# Designing a minibinder for a Rotaria SH2 domain-containing protein

The target is an SH2 domain-containing protein from Rotaria.

Target sequence, possibly a single domain: MVMEGFNIDYLGNWNAMNSHDVYKEKWFHGKISRDEAELLLHHSGDFLVRESAKIPGQFILSGRYKDQYKHLLLVDPEGIIRTKDYEFDSIQHLISYHKSGNIPIVSADSELLLQTPVLRSK

Starting minibinder: MPRRLLSEEEREEIRRRFKGLEPWELYLIIRALRRIARRAEDREVREIIRQIIRVLIDIYLGNQFLNKE

Backbone model:
Amino acid sequence: MVMEGFNIDYLGNWNAMNSHDVYKEKWFHGKISRDEAELLLHHSGDFLVRESAKIPGQFILSGRYKDQYKHLLLVDPEGIIRTKDYEFDSIQHLISYHKSGNIPIVSADSELLLQTPVLRSK
Amino acid sequence: MPRRLLSEEEREEIRRRFKGLEPWELYLIIRALRRIARRAEDREVREIIRQIIRVLIDIYLGNQFLNKE
Repeated sequence: MVMEGFNIDYLGNWNAMNSHDVYKEKWFHGKISRDEAELLLHHSGDFLVRESAKIPGQFILSGRYKDQYKHLLLVDPEGIIRTKDYEFDSIQHLISYHKSGNIPIVSADSELLLQTPVLRSK
Repeated sequence: MPRRLLSEEEREEIRRRFKGLEPWELYLIIRALRRIARRAEDREVREIIRQIIRVLIDIYLGNQFLNKE
């Protein structure tokens, strides 16, 4: 008898079922590593989204701002796309809100401004 | 009957014990606690676990940037 540990699917990977299809977005780069993402982030305001290798259905926003690289988990433990003060309908909505409004994403002493999406080549 | 609420002292103890965890660690702990709460038969236990989860989510939302992947 094999006991599966806690099946990752039971962790409620809400995004796969309820979000807009992130995989179609040109700023989505698949499962590239942190180091690979940082090589693509050339200028302050550059950003991209990548898929977590650790947790299916989790996505990471990677950006460069004021010569610092920042990486942010996009899906909270309840499956909600939100920051401390705002809840969004999707990852695309979160990105559009902050980019179009020139509104930084702020957490503790860190911030990230979304200006230029790094587009996947193909 | 009034609901059992965590005291501010109990909430602060939770914050102290869980501050400094990586966002990944908090994510997984919160997910596990949600599963336990859904399966708990005792209403008071379920409610207390949900209050603990709320404290942990507040910690998570206050520290969403990764230090280490």

Every structure and outcome here reflects a computer model's view of the interface, and none is a laboratory measurement.

## The binder's helices and tail

The first candidate carries A40V/G62K, and its complex with the target is predicted to form about as readily as the starting one. Binder position 40 makes no lasting contact as either alanine or valine. At position 62, lysine keeps the backbone hydrogen bond to target S107 and adds one to the backbone of target A108. Neither bond uses the new side chain, which may be why it matters so little. The starting sequence remains the working design.

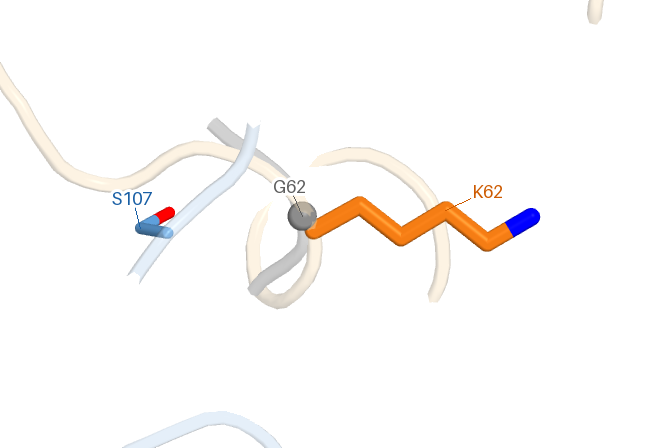
G62K beside target S107, with the old side chain in gray, the new one in orange and the target in blue. Here and below, any dashes link polar atoms that lie close in one sampled model; the text counts only contacts that most of the models share.

With R31M/E69L, the binder is expected to hold the target less firmly. Methionine at 31 rests against target P77, as arginine does. In the binder's tail, however, E69 forms a salt bridge with target R50 and a hydrogen bond to the backbone of target R34, and leucine gives up both. That loss is the likelier cause, although the two mutations are not separated. Neither is kept.

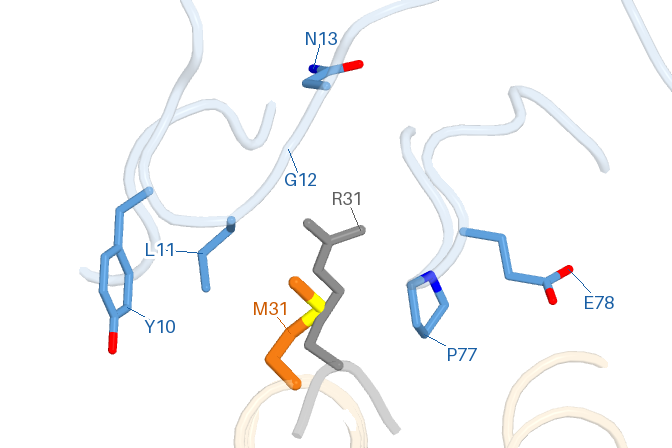
R31M with target P77, E78 and the stretch from Y10 to N13.

The prediction for W24T/Y60F is a probable gain in affinity. Binder W24 spreads over target I55, Q58, I60 and L73, whereas threonine reaches only I55. Phenylalanine at 60 keeps the ring against target L73, D76 and P77 but lacks tyrosine's hydrogen bond to the V75 backbone. Meanwhile binder L28 meets target I55, and binder Q64 gains a hydrogen bond to the backbone of target L73. Trimming bulk may let the binder settle better, though neither mutation can be credited alone. Both enter the working design.

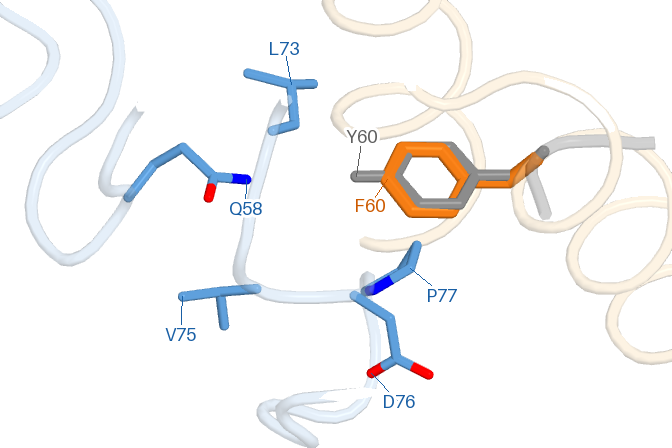
Y60F among target Q58, L73, V75, D76 and P77.

Given I57M, predicted binding stays level. Isoleucine touches target E78, and the longer methionine extends to D76 and P77 in the same loop. Elsewhere, binder R54 loses both a salt bridge with target E78 and a close approach to the like-charged target R82, and binder N63 loses a backbone hydrogen bond to target S107. These changes may cancel out, and I57 stays.

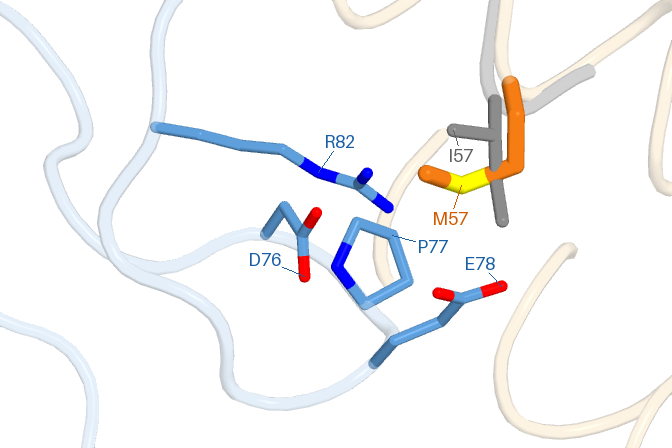
I57M near target D76, P77, E78 and R82.

If the binder takes on Q64E, the complex is predicted to form far less readily. Glutamine's side chain donates hydrogen bonds to the backbone of target L73 and R82. Glutamate has nearly the same shape but cannot donate them, although its own backbone bonds and its contact with target L72 survive. The salt bridge from binder R54 to target E78 also goes. A plausible reason for so large a loss is that a negative charge now sits beside a leucine and backbone oxygens, with nothing to balance it. The mutation is discarded.

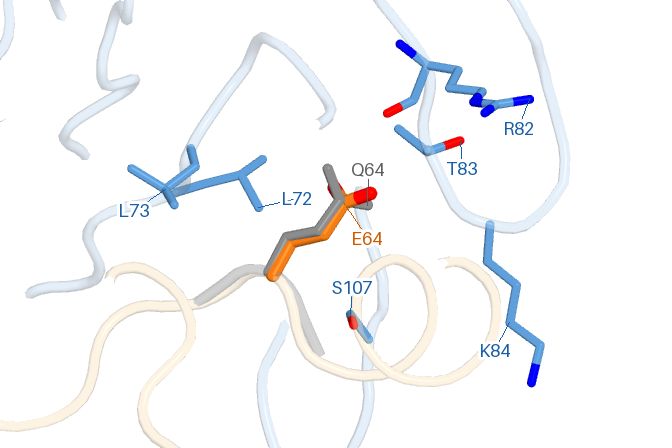
Q64E surrounded by target L72, L73, R82, T83, K84 and S107.

With T24D/Y27D, the modelled hold on the target weakens. D24 trades contact with target I55 for a salt bridge to target K54. D27 still touches I55 and bonds to target Q58, but loses the tyrosine's contact with target D76 and P77. Binder R31 also loses its hydrogen bond to P77, and binder G62 and N63 lose theirs to target S107. The new polar pairings apparently fail to repay these losses, so the working design is unchanged.

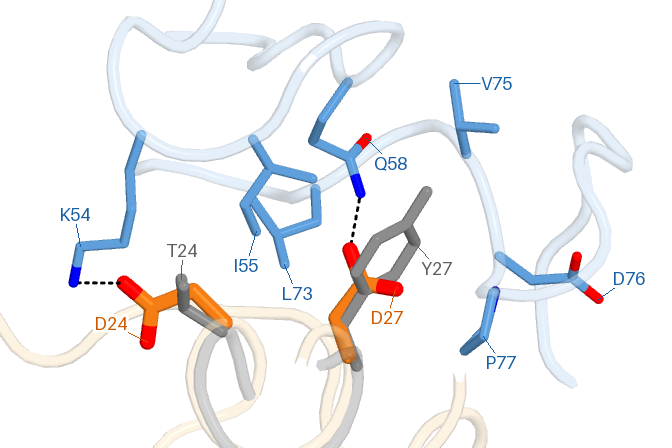
T24D/Y27D facing target K54, I55, Q58, D76 and P77.

For F60H/Q64F, the forecast is a probable loss in affinity. Histidine at 60 remains against target D76 and P77 but no longer reaches L73. Phenylalanine at 64 adds contact with target T83, I105 and S107 and keeps its backbone bonds, while giving up glutamine's side-chain hydrogen bonds. A smaller, more polar ring at 60 or a bulky one at 64 could be responsible, and the pair is set aside.

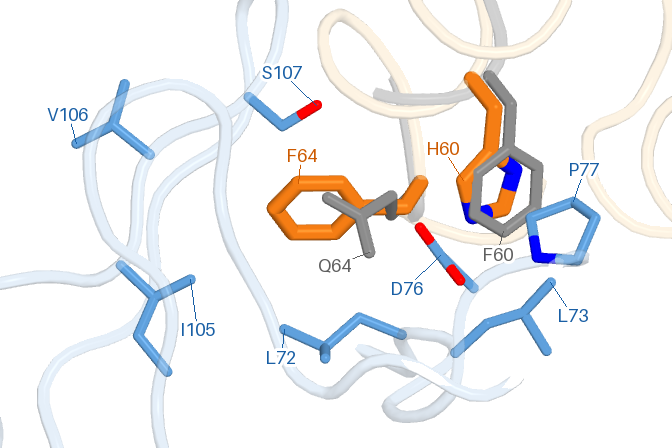
F60H/Q64F with target L72, L73, D76, P77, I105 and S107.

## The tail and the target surface around R34 and H71

Binding after K68N is computed to stay about level. Binder K68 bonds to target R34 through its backbone, while asparagine only grazes that residue. The lysine side chain has no steady partner to lose, which suggests that the interface depends little on it. The working design keeps K68.

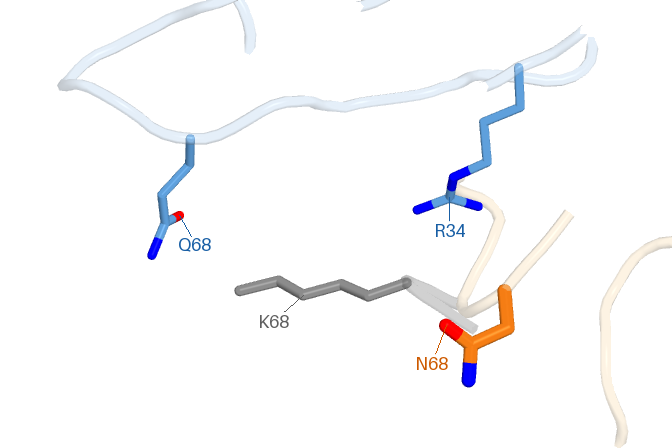
K68N next to target R34 and Q68.

If the binder undergoes L66F, its complex is expected to form more readily. Leucine already lies against target I60, H71 and L73 and pairs its backbone with that of H71. Phenylalanine preserves all of this and also reaches target L72. Binder T24 gains contact with target L73 and binder E69 a salt bridge with target R50, although binder G62 and N63 lose their bonds to target S107. The broad ring probably covers this largely nonpolar strand surface more fully. F66 joins the working design.

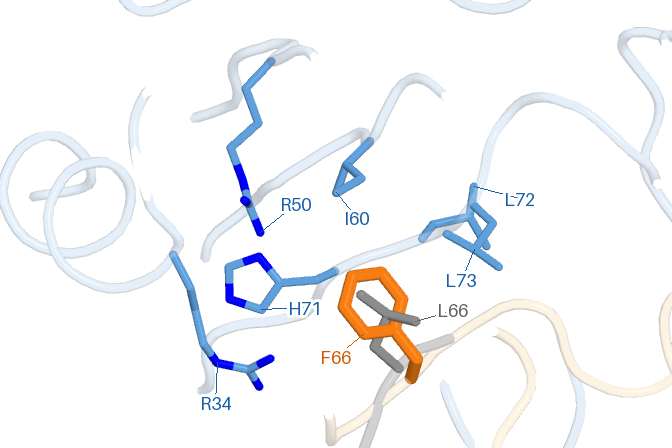
L66F with target I60, H71, L72 and L73, along with R34 and R50.

## The periphery and the patch around target R82

With E22S, the binder is predicted to hold the target far less firmly. Neither glutamate nor serine at 22 makes a persistent contact with it. Further away, binder T24 loses its contact with target L73 and binder Q64 its side-chain bond to that residue, while bonds to target S107 return. These mixed shifts do not explain a loss this large. E22 is retained.

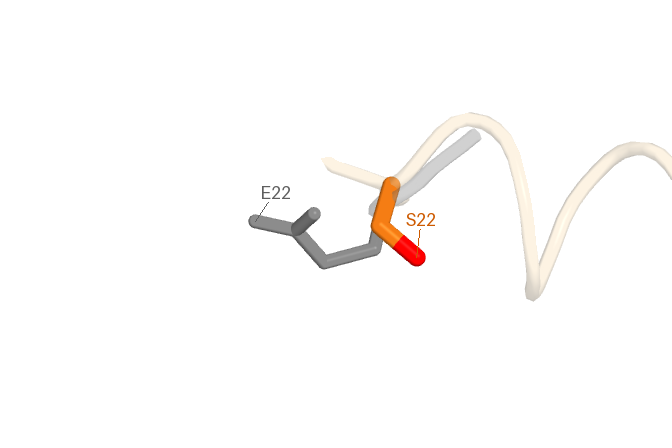
E22S on the binder, with no target residue near enough to draw.

The prediction for I57E/L61E is a probable large loss in affinity. Binder I57 lies against target E78, so glutamate there puts two negative charges together. E61 keeps leucine's contact with target R82 and forms a salt bridge with it, but also comes close to target D76. Repulsion from this acidic loop seems to outweigh the new bridge, a reminder that an added charge must suit all its neighbours. Both mutations are dropped.

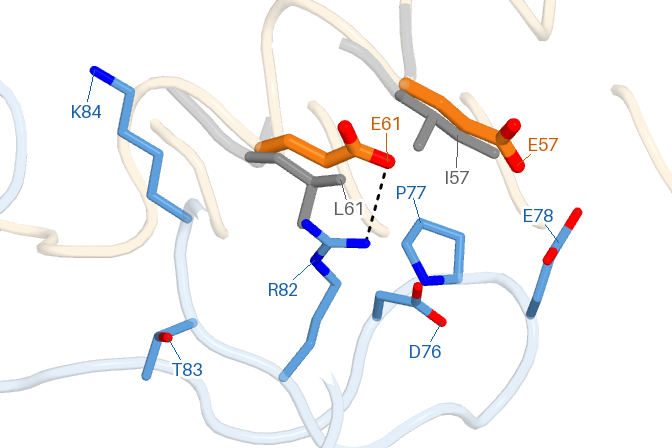
I57E/L61E opposite target D76, P77, E78 and R82.

Given L61Y/N67T, modelled binding drops sharply. Threonine at 67 keeps the backbone bond to target R34. Tyrosine at 61 goes well beyond leucine's contact with target R82, hydrogen bonding to D76 and R82 and touching T83 and K84. Yet binder F60 loses target D76, and binder Q64 loses both target L72 and its backbone pairing with L73. The larger ring may gain its contacts by displacing its neighbours, though N67T could contribute. Neither is adopted.

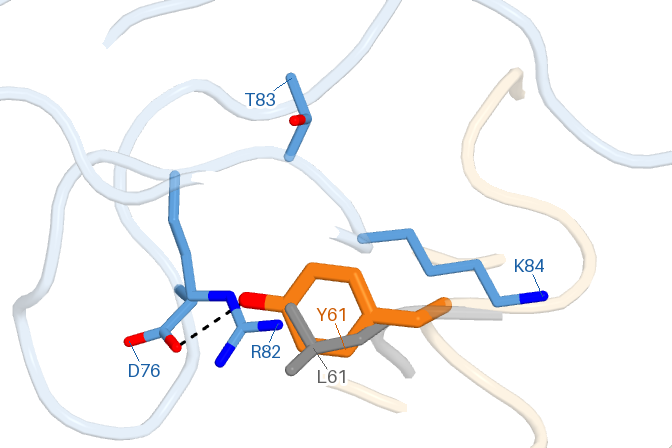
L61Y among target D76, R82, T83 and K84.

## Helix 3 and the loop that follows it

If the binder acquires F66S, the complex is predicted to form less readily. Serine loses the ring's contacts with target I60, H71, L72 and L73, and even the backbone bond to H71. Binder Q64's backbone pairing with target L73 goes too. This suggests that a large nonpolar side chain at 66 holds the loop where its backbone can pair with the target strand. F66 stays.

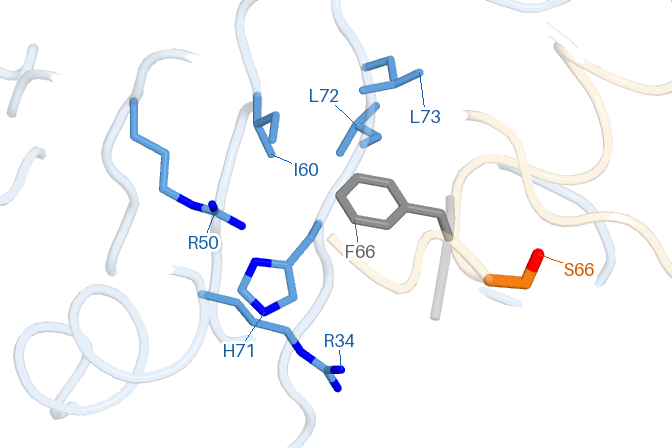
F66S beside target I60, H71, L72 and L73.

With Q64L, the binder is expected to hold the target about as firmly as before. Leucine loses glutamine's hydrogen bonds and only brushes target H71, L72, I105, V106 and S107. New contacts elsewhere, including binder Y27 with target L73, may compensate, although binder T24 and L28 leave target I55. Since glutamine's bonds appear dispensable here, the Q64E result more likely reflects the added charge than the missing bonds. The working design keeps Q64.

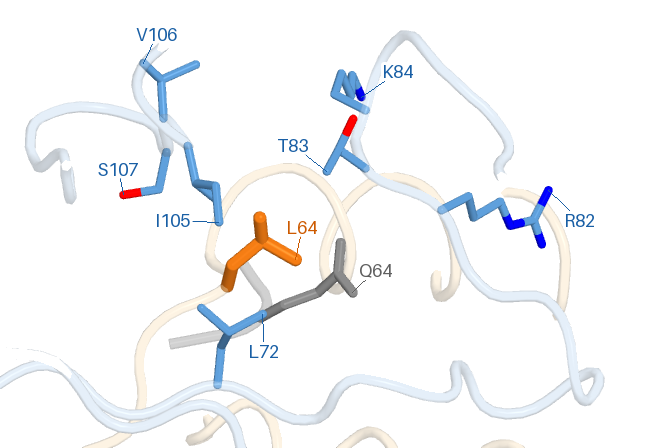
Q64L with target L72, R82, I105, V106 and S107.

For G62Y/N67W, the computed outlook is a probable loss in affinity. Tyrosine keeps glycine's backbone bond to target A108, adds one to S107 and leans on K84 and A108. Tryptophan at 67 loses the backbone bond to target R34 and merely skims it. The cost may come from that lost bond or from fitting bulky rings into this short stretch. The candidate is rejected.

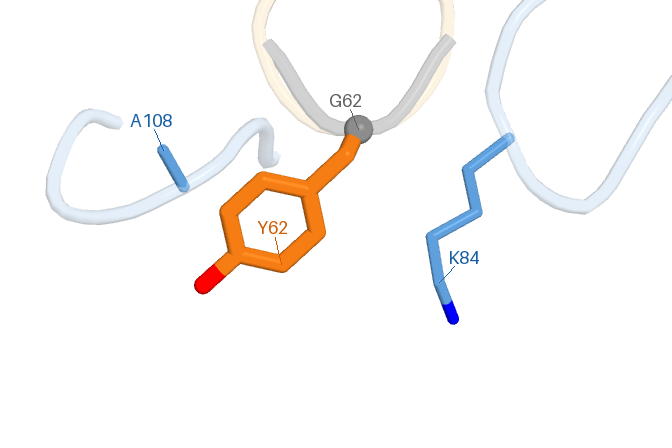
G62Y near target K84 and A108.

Predicted binding with R54Q stays level. Although binder R54 pairs with target E78 in an earlier working design, it has no stable partner on the target in this one, and neither does glutamine. There seems to be little to gain or lose, and R54 remains.

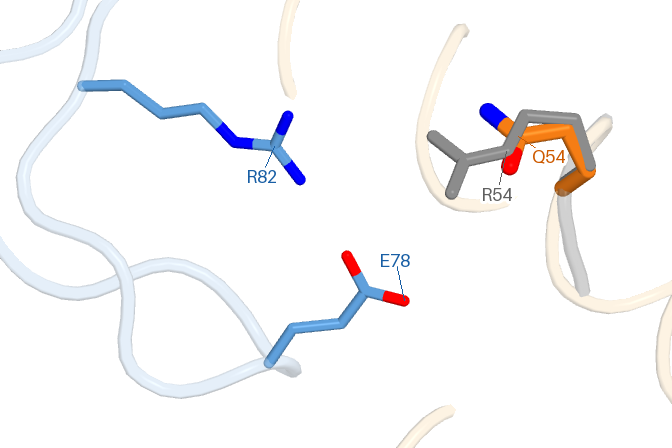
R54Q shown with target E78 and R82.

If the binder undergoes L61Y/F66M, the modelled complex forms less readily. Methionine touches the same target residues as F66 and keeps the backbone bond to H71. Tyrosine again spreads from target R82 onto D76, T83 and K84, and binder Q64 again loses target L72. That repetition casts suspicion on Y61, but it is never tested alone, and flexible methionine may also fit less well than a ring. The working design is left as it is.

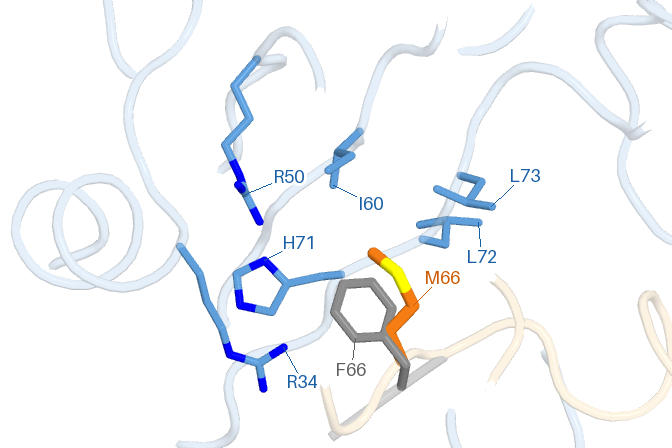
F66M against target I60, H71, L72 and L73.

## The interface as a whole

The best design carries W24T/Y60F/L66F. It is predicted to bind far better than the starting minibinder, and its interface is modelled with confidence.

Final sequence: MPRRLLSEEEREEIRRRFKGLEPTELYLIIRALRRIARRAEDREVREIIRQIIRVLIDIFLGNQFFNKE

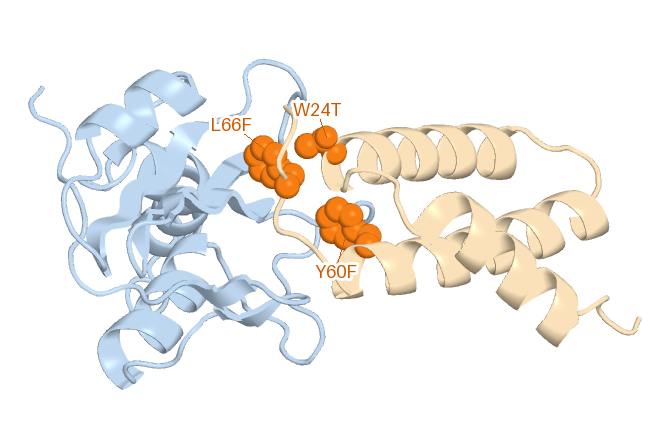
The final complex, with the target in pale blue, the binder in pale orange and the side chains that differ from the start as orange spheres.

The predictions favor a binder loop that pairs its backbone with target H71 and L73 and covers the surrounding surface. Binder position 66 wants a large nonpolar side chain, with phenylalanine preferred to leucine and serine. Binder F65 lies across target K70, L72, S107 and S110 to L112, but is never varied. Position 64 accepts neutral glutamine or leucine, while glutamate is strongly disfavored.

On the binder's helices, the favored combination is a small threonine at 24, against target I55 and L73, with phenylalanine at 60, against target L73, D76 and P77. Evidence from paired mutations also supports keeping the binder's aromatic Y27, its leucine at 61 and its acidic E69 opposite target R50. Position 57 takes either isoleucine or methionine, both nonpolar.

The predictions argue against acidic pairs at binder 24 and 27 or at 57 and 61, and against the tested combinations that put bulky rings at 61, 62 or 67, even where these add contacts. They also favor keeping binder E22, for reasons the contacts do not reveal.